The target was an N-acetyltransferase domain-containing protein with this sequence: MEIDRHIPFDLVRPTTRLHAAWLDARREWGPGFHEDGFGLQPTDDVESPAGFAALVERLSDDPEPTDAASSPGIRCRYRWIVEDDRVLGGIMLRYGVGEMLDRSGNIGYGIRPSARGRGVATWALGEMVDEARAIGLERVLVVCERDNLASARTIEASGGVLEPGAEETGGVRRYWIDTTR

The starting design was a 94-residue minibinder: GRSRAEARRALERRLKDLDALFMENDGVAPKSDLQEFLAEQRREAEDDGDDDEELEVIEAMQERVEEFEDVVGYGDREVMKMLWAVRDRIDELR

Here is the predicted structure of the unmutated complex.
Amino acid sequence: MEIDRHIPFDLVRPTTRLHAAWLDARREWGPGFHEDGFGLQPTDDVESPAGFAALVERLSDDPEPTDAASSPGIRCRYRWIVEDDRVLGGIMLRYGVGEMLDRSGNIGYGIRPSARGRGVATWALGEMVDEARAIGLERVLVVCERDNLASARTIEASGGVLEPGAEETGGVRRYWIDTTR
Amino acid sequence: GRSRAEARRALERRLKDLDALFMENDGVAPKSDLQEFLAEQRREAEDDGDDDEELEVIEAMQERVEEFEDVVGYGDREVMKMLWAVRDRIDELR
């Protein structure tokens, strides 16, 4: 073995080069809405080459901010989680100023069913927290459904601290991760 | 009646208008604005003599919106489930 690799995963920018691999991954979730980290809109055409190129262009509009925490409006950074030539899932970082940020949090992610239980989400979340720090966010909010124990465990393993004052009417858990640690 | 292609095009227009409602308001909408919008969409469909397909979809959206919080966002799970159910219906009409 000429190269020692401890982590077989990588975060890549959205790219048309991975169109077939991306469709293969997306097929595992099936139709409908899924928390997959890809930032899909129901009006996106993901099947045609032209539609996928338009999606990739939309997901790639992420200039480096001077001050991410005070950037006007909501901005999103997208990464695809890959292993070799397979897409395992997606992860996104929302930042800036807007009500949707309080509702949805800073980070959303999803792992394809066949790639779960391998520590992929925990690794990807750590990488995105590092990216959040790099653009000046001192902490990030991650929101999951109250009964999504797998996501709760992932977030806690990444240093998430449950938000105080948990009134139990909302159906979600809200975690803060300190990016400076 | 109306062809499946006409039904698909009508539903695609309504989905785009609903997306725009959120986007024109920084990604959020009061529940009352959604109720008002859907009531107008329903009246337009009834007045135009649109087929039962559009009315069924609009009525399903109205039922979902009744369970929404007072203010909802484009990325909210229940909002996304509603919008993607419309997408699924459009795809079934192909």

The site lay largely on target loops, around G32 and F33 and from L40 to T43, together with a helical stretch around R103 and a strand carrying E145. Every structure and outcome here was computed, with each verdict resting on a predicted interface and none on a laboratory measurement.

At the start, the binder's fourth helix supplied much of the interface. Its W84 lay against target G32, F33, L40, Q41 and P42, its M80 met target F33, and its R77 formed a salt bridge with target E145. Binder L83 and R87 both reached target P42, while L15 and K16, on the binder's first helix, rested against target T43. Binder Y74 touched target Q41, and binder V71 and D76 held target R103 through a backbone hydrogen bond and a salt bridge, respectively.

The first trial changed the binder's Y to N at position 74 and M to V at position 80. Here the pair sharply lowered predicted binding. The loop tyrosine had rested on target Q41 and the helical methionine on target F33, and with both shortened the binder could not be placed reliably. Lost packing was a plausible cause, though neither substitution could be singled out. The starting design remained the running best.

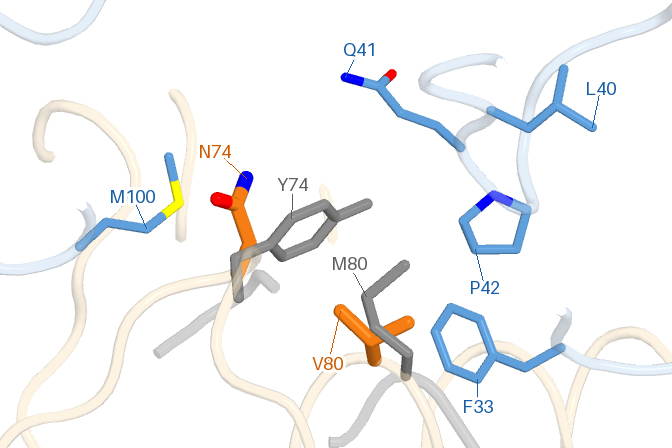
Y to N at position 74 and M to V at position 80 are shown near target F33 and Q41, with old side chains gray, new ones orange and target residues blue. These views use one predicted model apiece and draw its polar contacts as dashes; the text counts only contacts that most of the models share.

In the second trial, the variant with A to V at position 29 looked like a better binder than the running best in the prediction. Neither residue, on the binder's first strand, made steady contact with the target, so contacts did not explain the gain. Valine generally suits strands and may have steadied the fold. It was carried forward.

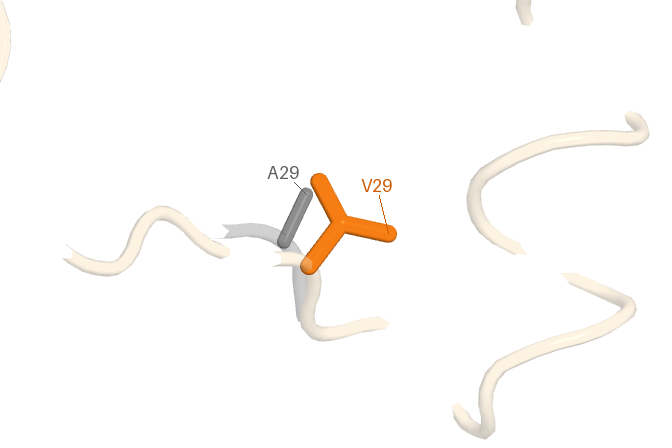
A to V at position 29 is shown, with no target residue close enough to draw.

The third trial combined Y to N at position 74 with D to Y at position 88, and the outcome was a large loss of predicted binding. Binder N74 only grazed target M100, where the tyrosine had lain against target Q41. On the fourth helix, binder D88 had been hydrogen bonded to the backbone of target G32, whereas Y88 found no steady partner. The bond from binder D19 to target T43 also disappeared. Both variants with N74 had now fared badly, although it was never tested alone. The pair was dropped.

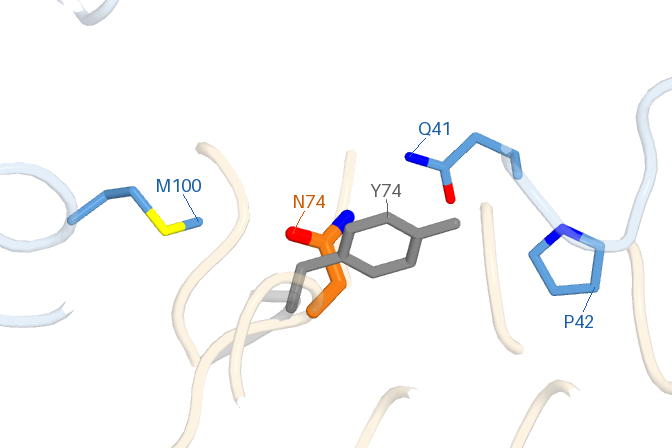
Y to N at position 74 is shown with target Q41, P42 and M100.

The fourth trial brought D to N at position 19 and G to F at position 75, with a favorable effect on modelled binding. On the first helix, binder D19 had hydrogen bonded to target T43; N19 bonded to target Q41 while still leaning on T43. In the loop, binder G75 had only brushed target M100 and S104, and F75 settled against M100, a good nonpolar partner for an aromatic ring. Either change could have helped, and both were kept.

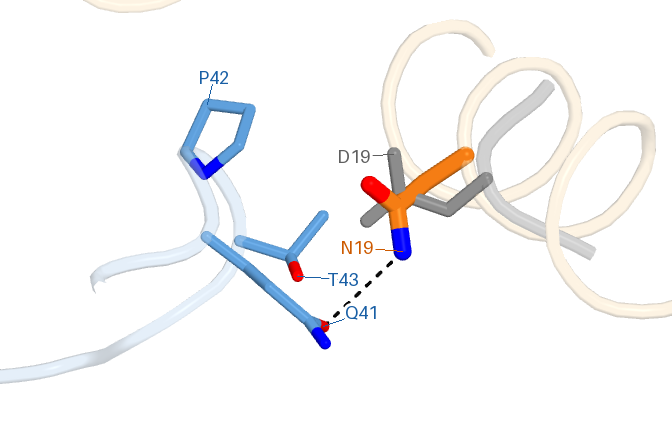
D to N at position 19 is shown with target Q41, P42 and T43.

The fifth trial changed M to L at position 80 and W to I at position 84. Here predicted binding fell steeply. These fourth-helix residues had shared target F33, with the tryptophan also spanning target G32 and L40 to P42, and the variant had no dependable pose. Branched aliphatic side chains perhaps could not cover that surface, but their separate effects were unknown. Neither was kept.

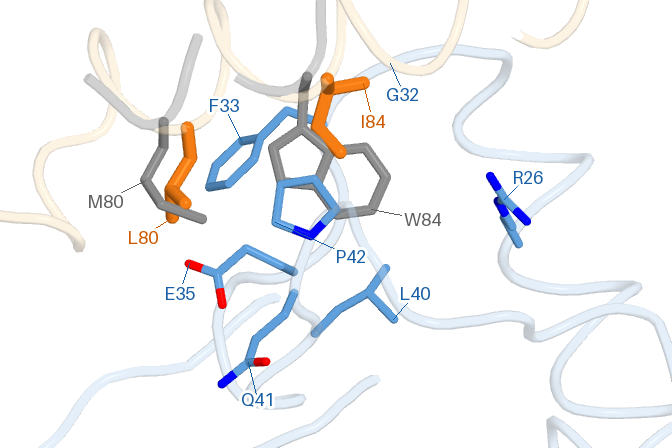
M to L at position 80 and W to I at position 84 are shown with target G32, F33, L40, Q41 and P42.

In the sixth trial, the variant with L to Y at position 83 looked like a far worse binder than the running best, as modelled. Both side chains reached target P42 from the fourth helix. Elsewhere, binder V28 gained contact with target R103, but binder N19 lost its hold on target Q41 and T43. The larger ring may have shifted how the binder sat. Leucine stayed.

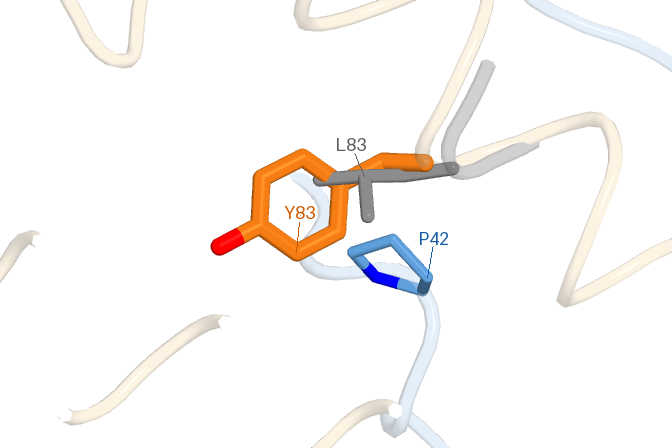
L to Y at position 83 is shown beside target P42.

The outcome of the seventh trial, A to S at position 60, was no real change in predicted binding. This position on the third helix had no lasting target contact before or after, so the added hydroxyl presumably had little to influence. The running best stood.

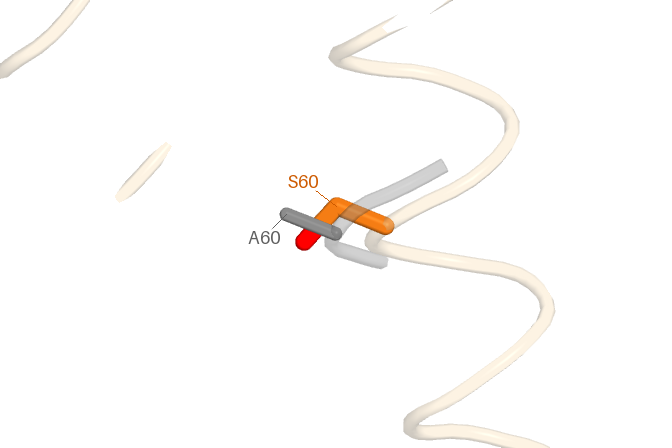
A to S at position 60 is shown, with no target residue near enough to appear.

The eighth trial introduced F to Y at position 75 and R to F at position 77, and the computed effect on binding was favorable. Binder Y75 lay against target M100, as phenylalanine had. Binder R77, whose salt bridge in the running best was with target E35, gave way to a ring nestled among target F33, E35, V143, C144, E145 and V172. Binder K81 also gained a salt bridge with target E145, although binder E78 came close to that same negative charge. The broad new packing seemed the likeliest explanation, but it was not isolated. Both substitutions were carried forward.

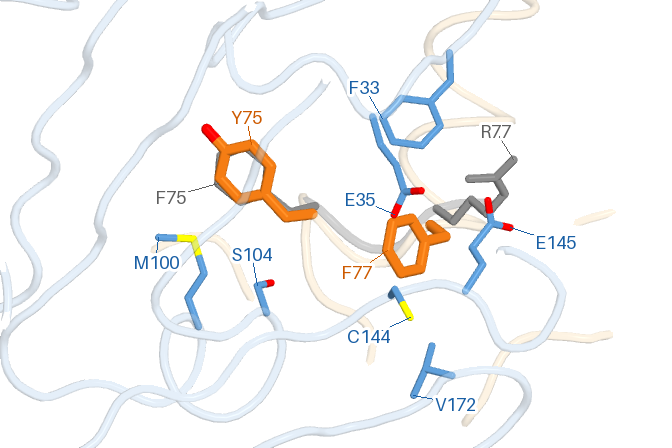
F to Y at position 75 and R to F at position 77 are shown with target F33, E35, M100, E145 and V172.

The ninth trial changed D to L at position 26 and F to Y at position 77. Here predicted binding held steady. The binder's loop residue 26 only skimmed target M100 in either form. Binder Y77 preserved most of the ring's packing and added hydrogen bonds to target E35 and the backbone of target V143, while binder Y74 lost contact with target Q41. Gains and losses may have cancelled, especially since a hydroxyl must give up water to form such bonds. Neither substitution was adopted.

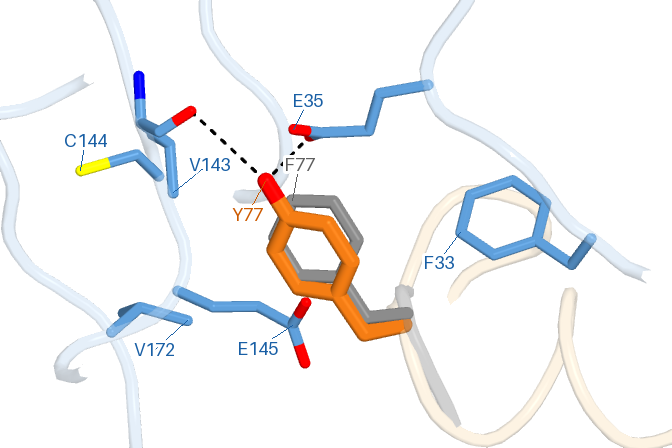
F to Y at position 77 is shown among target F33, E35, V143, C144, E145 and V172.

In the tenth trial, the variant with D to P at position 26 and K to R at position 81 was predicted to bind neither better nor worse than the running best. Binder P26 stayed at the fringe of target M100, and binder V28 lost its contact there. On the fourth helix, arginine did what lysine had done, lying against target F33 and pairing with target E145, which suggested that either long, positive side chain would serve. The running best was unchanged.

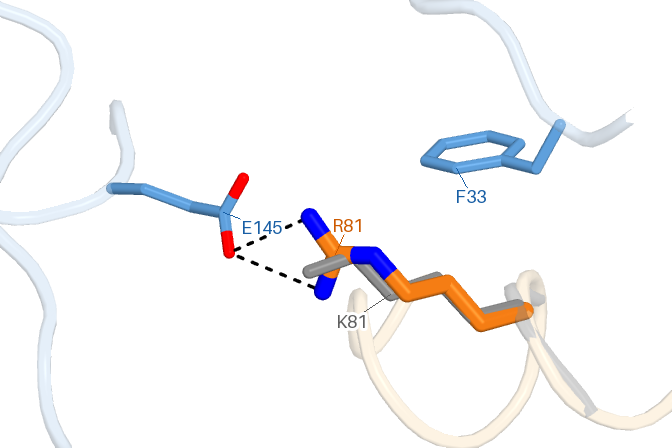
K to R at position 81 is shown with target F33 and E145.

The outcome of the eleventh trial, K to L at position 81, was a large loss of predicted binding. Lysine had offered a hydrocarbon stem to target F33 and a charged tip to target E145. Leucine could offer only hydrocarbon, and no reliable pose emerged. Set beside the arginine result, this pointed to a need for positive charge, reach or both. Lysine stayed.

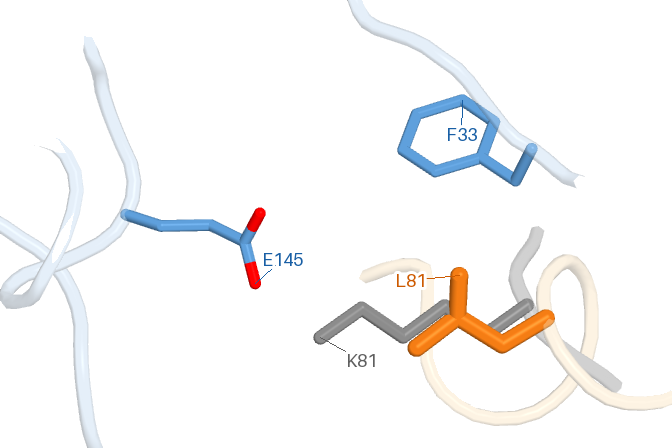
K to L at position 81 is shown near target F33 and E145, with the variant laid onto the earlier design's pose.

The twelfth trial paired K to H at position 16 with D to Q at position 88, with a neutral effect on modelled binding. On the first helix, histidine scarcely reached target T43, like the lysine in the running best. Binder Q88 kept the aspartate's contact with target P31 but lost the hydrogen bond to target G32, so that bond appeared dispensable here. The pair was not kept.

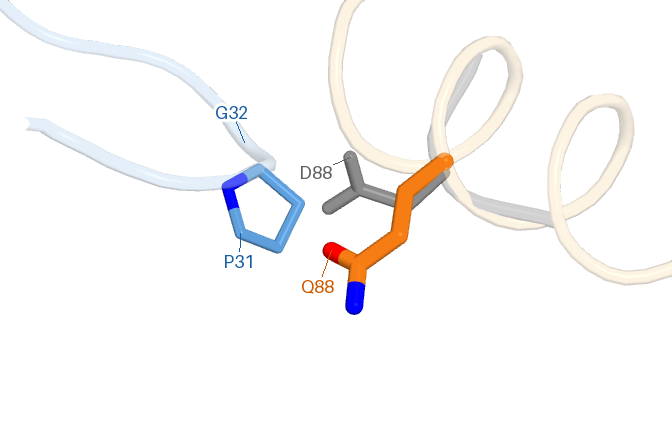
D to Q at position 88 is shown with target P31 and G32.

The thirteenth trial changed D to I at position 76 and K to L at position 81. Here expected binding dropped sharply. The charges that had paired with target R103 and E145 were both gone, and the binder's placement became uncertain. Since the leucine alone had already been very damaging, this said little about the binder's loop residue D76. Both substitutions were discarded.

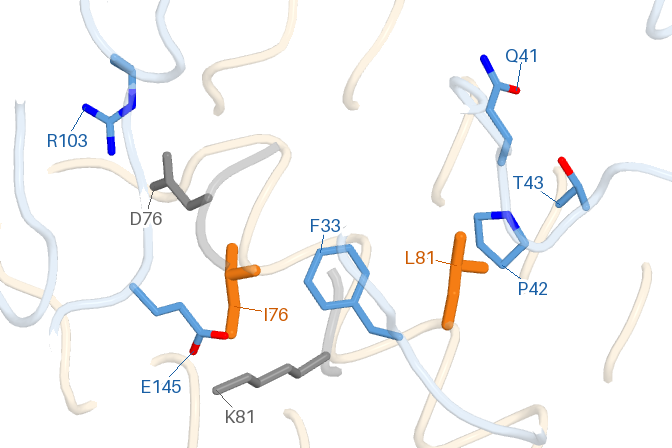
D to I at position 76 and K to L at position 81 are shown near target F33, R103 and E145, with the variant laid onto the earlier design's pose.

In the fourteenth trial, the variant with V to G at position 28 looked like a much worse binder than the running best in the prediction. From the first strand, valine had pressed against target E99 and M100, whereas glycine made no consistent contact. Removing the side chain probably cost that packing, and glycine's flexibility may also have loosened the strand. Valine stayed.

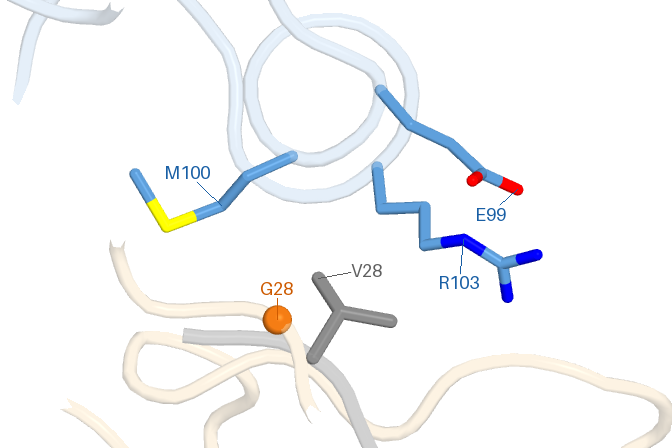
V to G at position 28 is shown with target E99, M100 and R103.

The outcome of the fifteenth trial, W to F at position 84, was no real change in computed binding. Phenylalanine met target G32, F33, L40, Q41 and P42, just as tryptophan had, and binder L83 regained contact with target P42. A smaller aromatic ring apparently sufficed, but the running best kept its tryptophan.

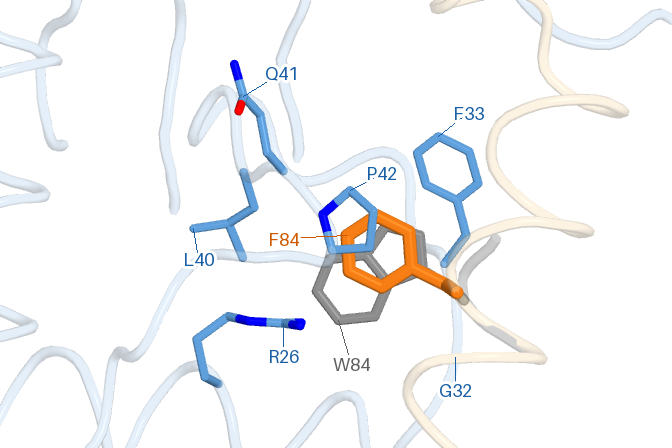
W to F at position 84 is shown with target G32, F33, L40, Q41 and P42.

The best design overall came from the eighth trial: GRSRAEARRALERRLKDLNALFMENDGVVPKSDLQEFLAEQRREAEDDGDDDEELEVIEAMQERVEEFEDVVGYYDFEVMKMLWAVRDRIDELR

Relative to the start, it carried D to N at position 19, A to V at position 29, G to Y at position 75 and R to F at position 77. It was predicted to bind far better than the starting design, and its interface was modelled with confidence.

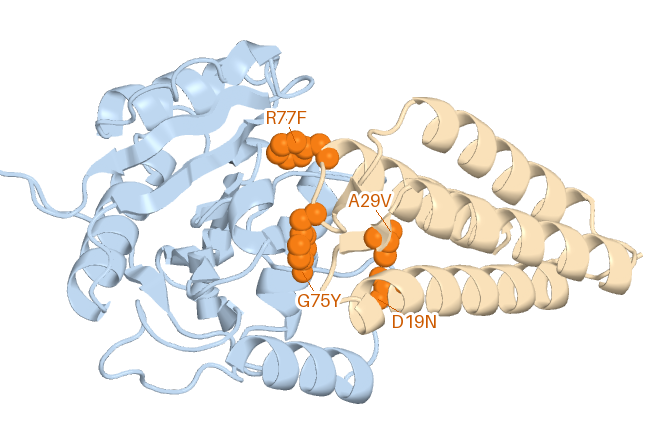
The whole final complex is shown with the target pale blue, the binder pale orange and the side chains that differ from the start as orange spheres.

Against this target, then, the predictions favored aromatic rings on the binder's fourth helix: F or Y at position 77, against target F33, E35 and the V143 to E145 strand, and W or F at position 84, across the target loops. Between them, position 81 called for K or R to reach target F33 and E145. Around target M100, the favored design offered valine at position 28 and an aromatic ring at 75, with valine at 29 helping despite having no steady target contact. It also had binder N19 and Y74 at target Q41, binder D76 at target R103 and binder M80 at target F33, though none of these was tested alone.

The predictions argued against leucine at binder position 81, glycine at 28 and tyrosine at 83. With less certainty, because the substitutions came in pairs, they also argued against asparagine at 74, tyrosine at 88 and branched aliphatic side chains at 80 and 84.